Engineer: The target is an aldo/keto reductase from Actinomycetes, possibly just one domain of it: MKFGAQRDHDGNGLGYDGRPAAVKTSLAYTLRRLNADHVDVYRLARVDPAVPIEETVGAIAEEAVKGRVRHIGLSEAGAETIRRAHAVHLIADVQLEYSLLWRGIEREILPACRELGVAVTAYGVLSRGLIGGHWS

The starting design is a 73-residue minibinder: EEVFYIPRSEVRNDSDAVPRVLRRFRRDHSDLGVESMTLLIRFPKDSDGNEYMIIYLIVESGGRVFVFRYEIR

Computed backbone of the complex, before any changes:
Amino acid sequence: MKFGAQRDHDGNGLGYDGRPAAVKTSLAYTLRRLNADHVDVYRLARVDPAVPIEETVGAIAEEAVKGRVRHIGLSEAGAETIRRAHAVHLIADVQLEYSLLWRGIEREILPACRELGVAVTAYGVLSRGLIGGHWS
Amino acid sequence: EEVFYIPRSEVRNDSDAVPRVLRRFRRDHSDLGVESMTLLIRFPKDSDGNEYMIIYLIVESGGRVFVFRYEIR
Repeated sequence: MKFGAQRDHDGNGLGYDGRPAAVKTSLAYTLRRLNADHVDVYRLARVDPAVPIEETVGAIAEEAVKGRVRHIGLSEAGAETIRRAHAVHLIADVQLEYSLLWRGIEREILPACRELGVAVTAYGVLSRGLIGGHWS
Repeated sequence: EEVFYIPRSEVRNDSDAVPRVLRRFRRDHSDLGVESMTLLIRFPKDSDGNEYMIIYLIVESGGRVFVFRYEIR
């Protein structure tokens, strides 16, 4: 389950909220909506630049200790952010658009994930014209 | 699930492994009409505690899902 992306009634993006209170409120709504006691993976959709990642992950980790979250995930996070987050609590995986993984940041992200034992999911491999009919 | 092996000596670093896997996939499965692809990259340890790299290619083709597993050891 991803959290932290804010949208208005019309679906327009309003930014990202990584505050501890937002973590806990969003999780409470998610569990109520699913009629469930826990989620398997709770994933931060994007880093909130106004909130240290340690505070966001710390709030998720508190819910994990309570048994409401089994695994913590990140999305679109760089190597330094992954390292800082993992120092607070085990990060199960990171989801990234493939072009971000390959271009300028791939040299840093994969080594960091190897060192920490963090899985990587890369999406959008084909959307960058990599398959421009050649894979058919 | 088919498993393919790539010797670690053929890969300069972790970042080199991904394009090498994709080139080998394209070469070996050129007949497969790829509609989408997701990579899952893992760094497990074998029974002796030695770390290696797995790259899964999760491929959609013809309304079916195929999984190709590449191990770099």

Where do they meet?

Analyst: The binder's first helix lies against target residues Y98, W102, E106 and R114. Its second strand pairs with the target's strand at V120 and A122, while its loops reach C113, R114, L126 and W135. Every structure and outcome here is a computed prediction, with no laboratory measurement behind it.

Engineer: Binder residue V34, in a loop, rests against the target's L126 and W135. What would you expect from V34P?

Analyst: Expect roughly unchanged binding. Proline only grazes L126 and loses W135, while the binder's helix gains contacts with W102 and Y98 and eases off E106. The valine's contacts seem dispensable, but the starting sequence remains the working design.

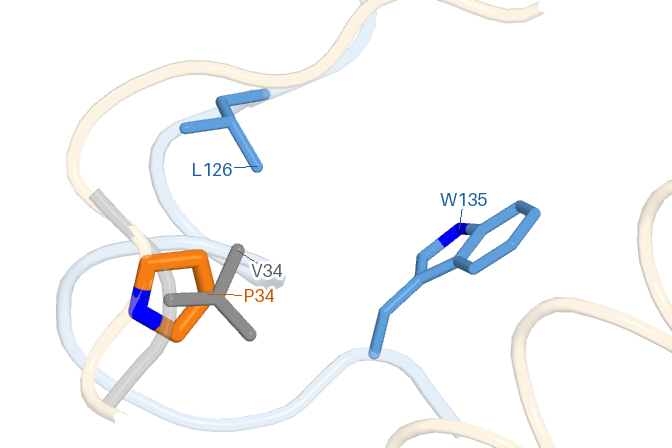
V34P beside target residues L126 and W135, with the old side chain gray, the new one orange and the target's residues blue. These views use one predicted model apiece and draw its polar contacts as dashes; the discussion ignores those that don't recur across predictions.

Engineer: The binder's helical D14 forms a salt bridge with target R114, and its loop residue F43 lies against C113 and R114. In what direction, if any, would D14E with F43L move binding?

Analyst: Sharply downward, in the prediction. Glutamate keeps the bridge and leucine touches the same two residues, so the contacts don't explain the drop. Perhaps the shorter acid or the flat ring fits better, but this variant cannot separate them.

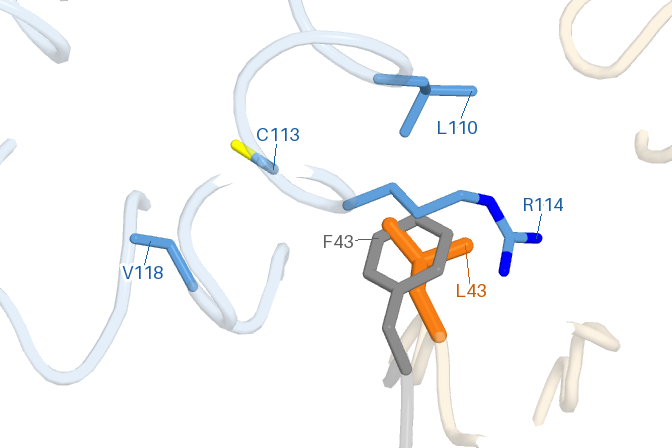
F43L with target residues L110, C113, R114 and V118.

Engineer: S15, in the binder's helix, touches target E106 and hydrogen-bonds to its backbone. Tell me plainly whether S15L helps or harms.

Analyst: It is predicted to help. Leucine gives up that bond and nestles among target L101, W102, R107 and L110, while the binder's V18 also reaches W102. Covering this largely nonpolar patch probably repays the lost bond. S15L enters the working design.

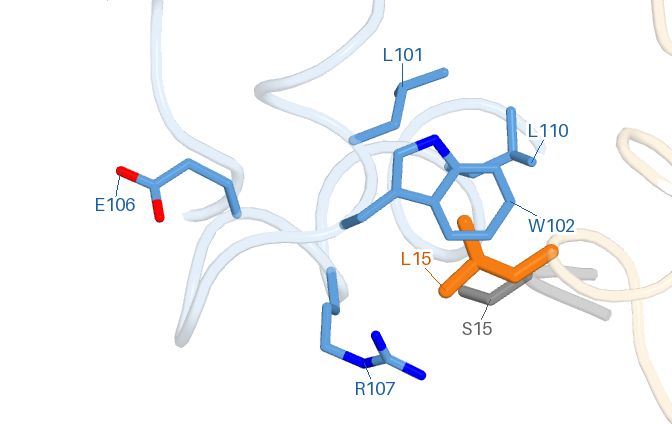
S15L among target residues L101, W102, E106, R107 and L110.

Engineer: One helical turn along, the binder's V18 contacts target Y98 and W102. What does V18Y do to the strength of the complex?

Analyst: Weakens it, as modelled. Tyrosine meets the same two rings, so its extra bulk finds no new partner. The space may suit a compact side chain better, and valine stays.

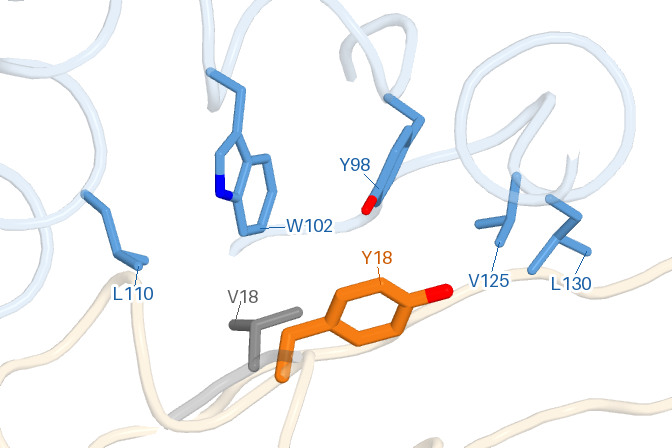
V18Y near target residues Y98, W102 and L110.

Engineer: M53, on the binder's third strand, just brushes target R114. Gain, loss or no change from M53F?

Analyst: No predicted change. The ring settles against R114, and the binder adds contacts with target P111, V118 and V120. More contact need not mean a better interface, and the working design keeps methionine.

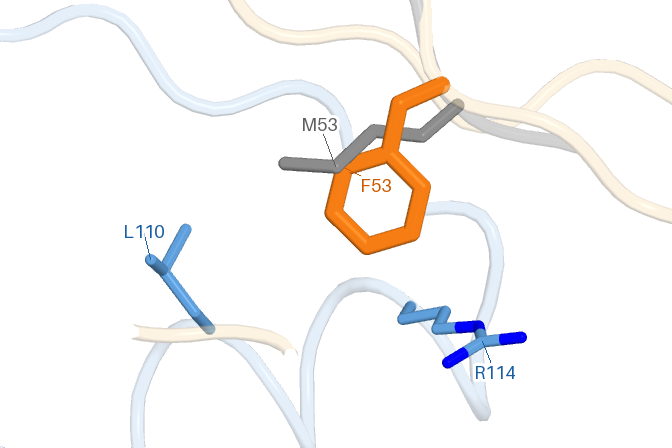
M53F with target residues L110 and R114.

Engineer: The binder's loop residue R8 sits near the like charge of target R114, and F43 covers C113 and R114. Quick sanity check on R8E with F43D: gain, loss, or wash?

Analyst: A predicted loss. D43 forms a salt bridge with R114 but leaves C113, and E8 finds no lasting partner. The binder shifts, its E51 loses the bridge to R114, and its L39 leaves target Y98 and V125. An added charge pair may be poor compensation for nonpolar packing, though neither substitution is isolated.

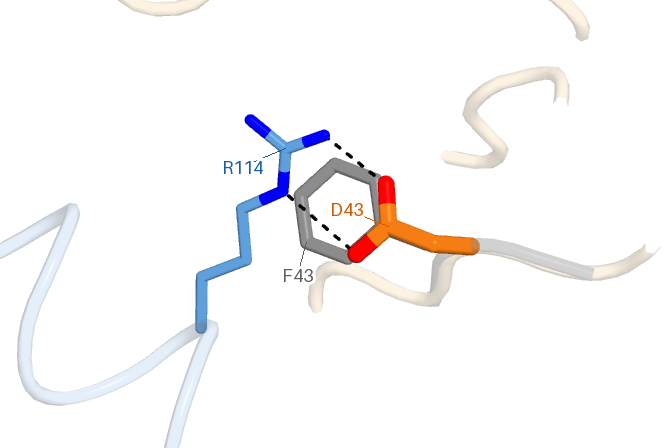
F43D beside target R114, with the old binder laid onto the new pose.

Engineer: The binder's helical L22 lightly touches target Y98 and V125, and V34 now contacts L126. What would you expect from L22E with V34L?

Analyst: Expect about the same binding. Glutamate hydrogen-bonds to Y98 and reaches W135, while leucine keeps L126. The new bond may only repay the cost of drawing a charge out of water. Neither substitution is kept.

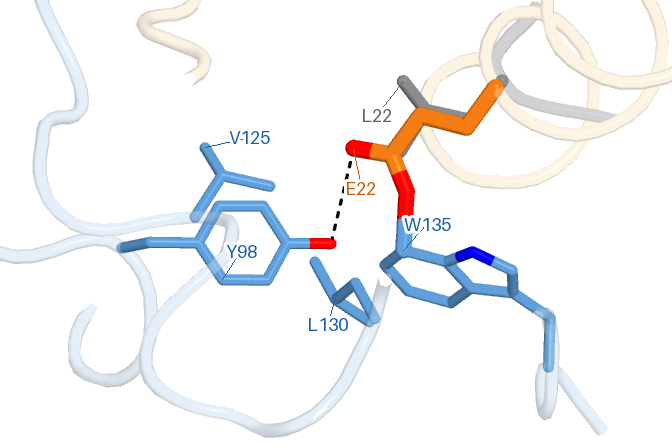
L22E with target residues Y98, V125, L130 and W135.

Engineer: On the binder's second strand, E35 skims target L126, while I41 contacts L110 and shares a backbone hydrogen bond with V120. Which way, if any, would E35F with I41L move binding?

Analyst: It stays put in the prediction. Phenylalanine still only skims L126. Leucine preserves L110 and the backbone bond and adds contact with V120, so it probably does much the same job as isoleucine. The working design stands.

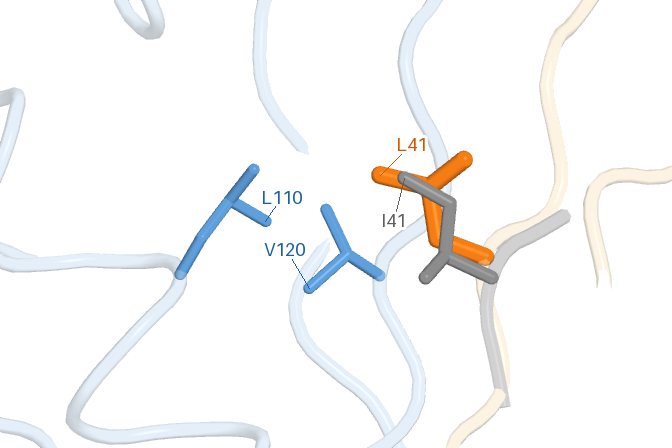
I41L against target residues L110 and V120.

Engineer: On that same strand, L40 has only faint contact with target A119, V120 and T121. Does L40I help or harm?

Analyst: Neither, really, as computed. Isoleucine remains marginal, and the neighboring L39 trades target Y98 and V125 for A122. Side chains alternate faces along a strand, so position 40 probably points away from the main packing. Leucine stays.

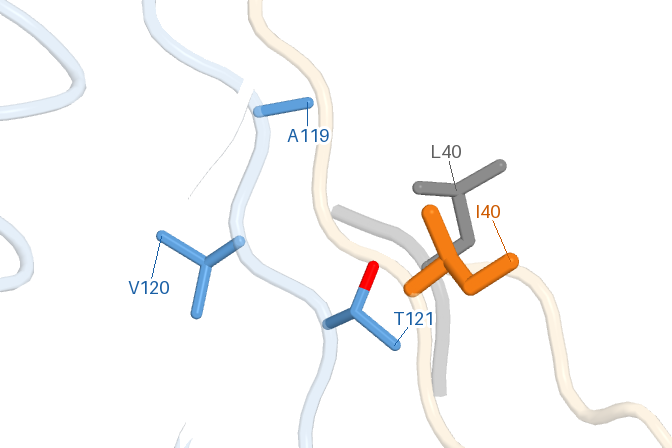
L40I beside target residues A119, V120 and T121.

Engineer: R8 is still near target R114, and the binder's L15 sits among L101, W102, R107 and L110. What does R8P with L15F do to the complex?

Analyst: It is predicted to weaken it greatly. Proline has no steady partner, and phenylalanine leaves the patch, only grazing target R103, E106 and R107. The rigid ring may not fit where leucine does, although proline could also disturb its loop. Both are dropped.

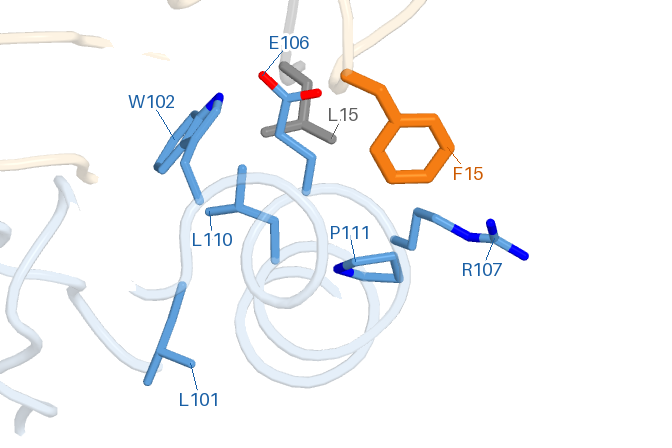
L15F with target residues L101, W102, E106, R107 and L110.

Engineer: The binder's loop residue E51 lies against target R114 and forms a salt bridge with it. Gain, loss or no change from E51Q?

Analyst: A predicted gain. Glutamine keeps the contact and hydrogen-bonds to both the side chain and the backbone of R114. Its amide can donate a hydrogen bond as well as accept one, which may be worth more than a second acid alongside the binder's D14. E51Q joins S15L in the working design.

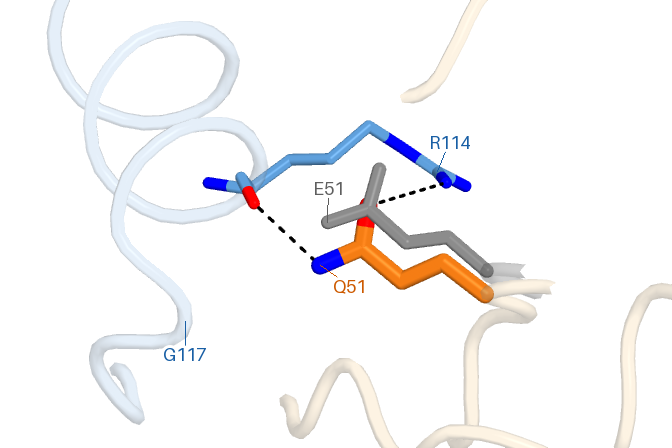
E51Q with target residues R114 and G117.

Engineer: The binder's V18 still touches target Y98 and W102. Quick check on V18E: gain, loss, or wash?

Analyst: Loss, by the prediction. Glutamate keeps both contacts and hydrogen-bonds to Y98, but the binder's L15 loses target L101. A longer, charged side chain probably sits poorly here and unsettles its neighbor, so valine remains.

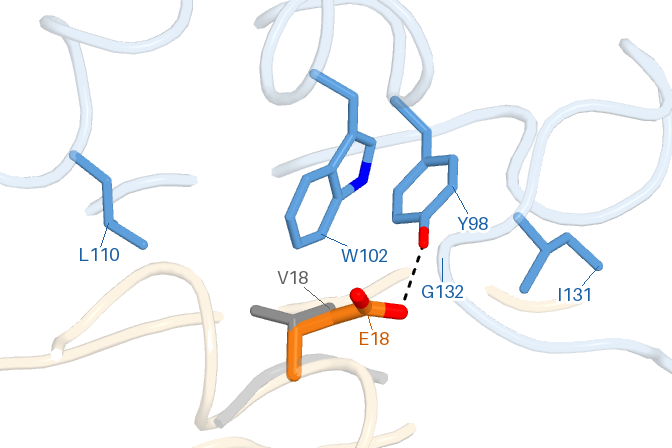
V18E near target residues Y98, W102 and L110.

Engineer: G33, in a binder loop, makes only glancing contact with target H134. What would you expect from G33I?

Analyst: Expect little change in binding. Isoleucine makes no consistent contact with the target, so this position probably lies outside the useful interface. Glycine stays.

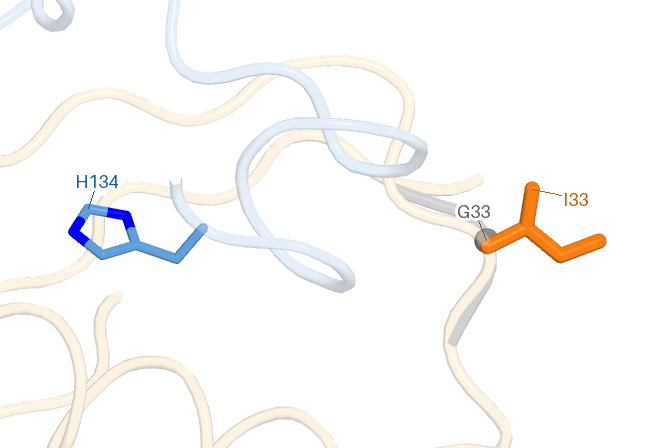
G33I with target residue H134.

Engineer: In what direction, if any, would V18W move binding, given the valine's contacts with target Y98 and W102?

Analyst: Downward, as modelled. Tryptophan keeps both and reaches L101, but the binder's L15 loses L101, W102 and L110. The large ring appears to displace the leucine. Tyrosine, glutamate and tryptophan are all larger than valine and all fare worse, which suggests limited room. Valine is retained.

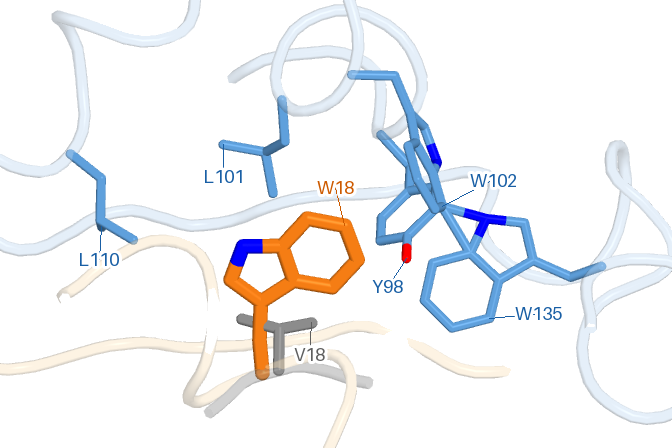
V18W among target residues Y98, L101, W102 and L110.

Engineer: M37, on the binder's second strand, contacts target V125 and W135. Tell me plainly whether M37A helps or harms.

Analyst: Neither is predicted. Alanine loses W135 but still touches V125 and forms a backbone hydrogen bond with it. Strand pairing may matter more here than side-chain length. The working design keeps methionine.

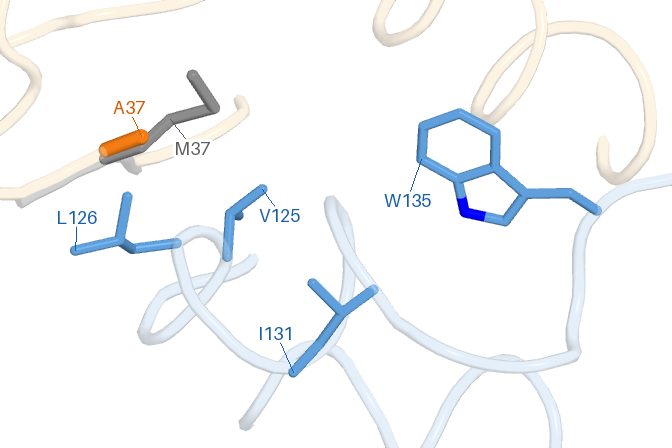
M37A with target residues V125, L126 and W135.

Engineer: R8 remains close to target R114, and V34 currently rests on W135. What does R8E with V34F do to the strength of the complex?

Analyst: Nothing notable in the prediction. E8 hardly reaches R114, F34 contacts target L126 and S127, and the binder's L15 loses L101. Neither is kept. Since R8E is tolerated here, F43D looks the likelier cause of the earlier loss, though the surrounding sequence differs.

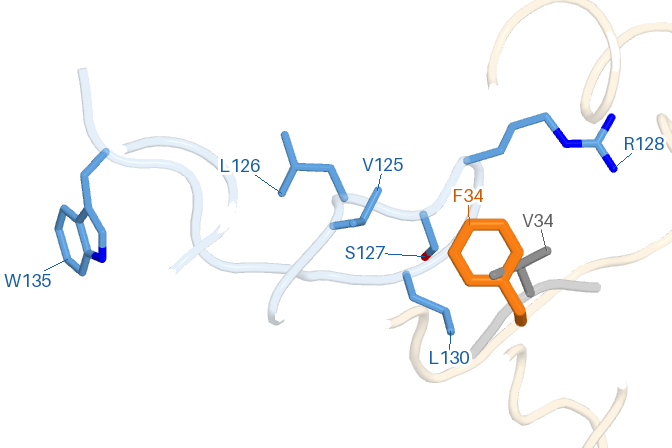
V34F near target residues L126, S127 and W135.

Engineer: In the binder's helix, P19 touches target W102 and F25 touches W135. Gain, loss or no change from P19R with F25Y?

Analyst: A computed gain. Arginine keeps the W102 contact, while tyrosine has no persistent partner. The binder's L39 gains target A122, and its V18 loses Y98. Removing proline may steady the helix, and arginine can lie favorably against an aromatic ring, but neither substitution can be credited alone. Both enter the working design.

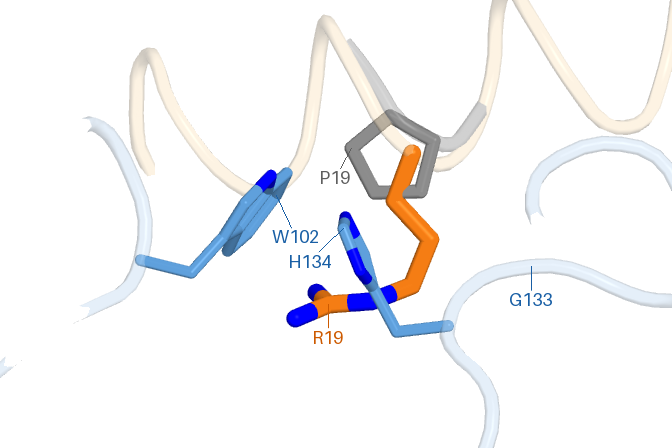
P19R with target residues W102, G133 and H134.

Engineer: Which design comes out best overall?

Analyst: The one carrying S15L, P19R, F25Y and E51Q. Its predicted binding is far better than the start's, and its interface is modelled with confidence.

Its sequence is: EEVFYIPRSEVRNDLDAVRRVLRRYRRDHSDLGVESMTLLIRFPKDSDGNQYMIIYLIVESGGRVFVFRYEIR

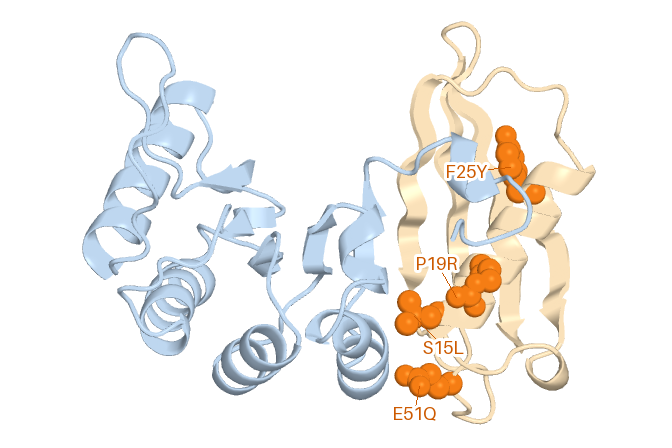
The whole final complex, with the target pale blue, the binder pale orange and the side chains that differ from the start as orange spheres.

Engineer: So what does this target want from a binder?

Analyst: The predictions favor a helix that covers its nonpolar patch. That means leucine at binder position 15 against target L101, W102, R107 and L110, and a compact valine at 18 beside W102. In the best design R19 also meets W102, and L22 meets Y98 and V125.

Alongside, they favor a strand whose residues 37, 39 and 41 pair through the backbone with target V125, A122 and V120. Nonpolar side chains at 39 and 41 cover Y98, V125 and L110. Around target R114, the favored binder residues are D14 for a salt bridge, F43 for packing and Q51 for hydrogen bonds.

They argue against larger or acidic side chains at 18. With less certainty, because those substitutions come in pairs, they also discourage phenylalanine at 15, lengthening D14 and replacing F43. The substitutions tried at 33, 34, 35, 40 and 53 leave predicted binding about where it is, even when they add contacts.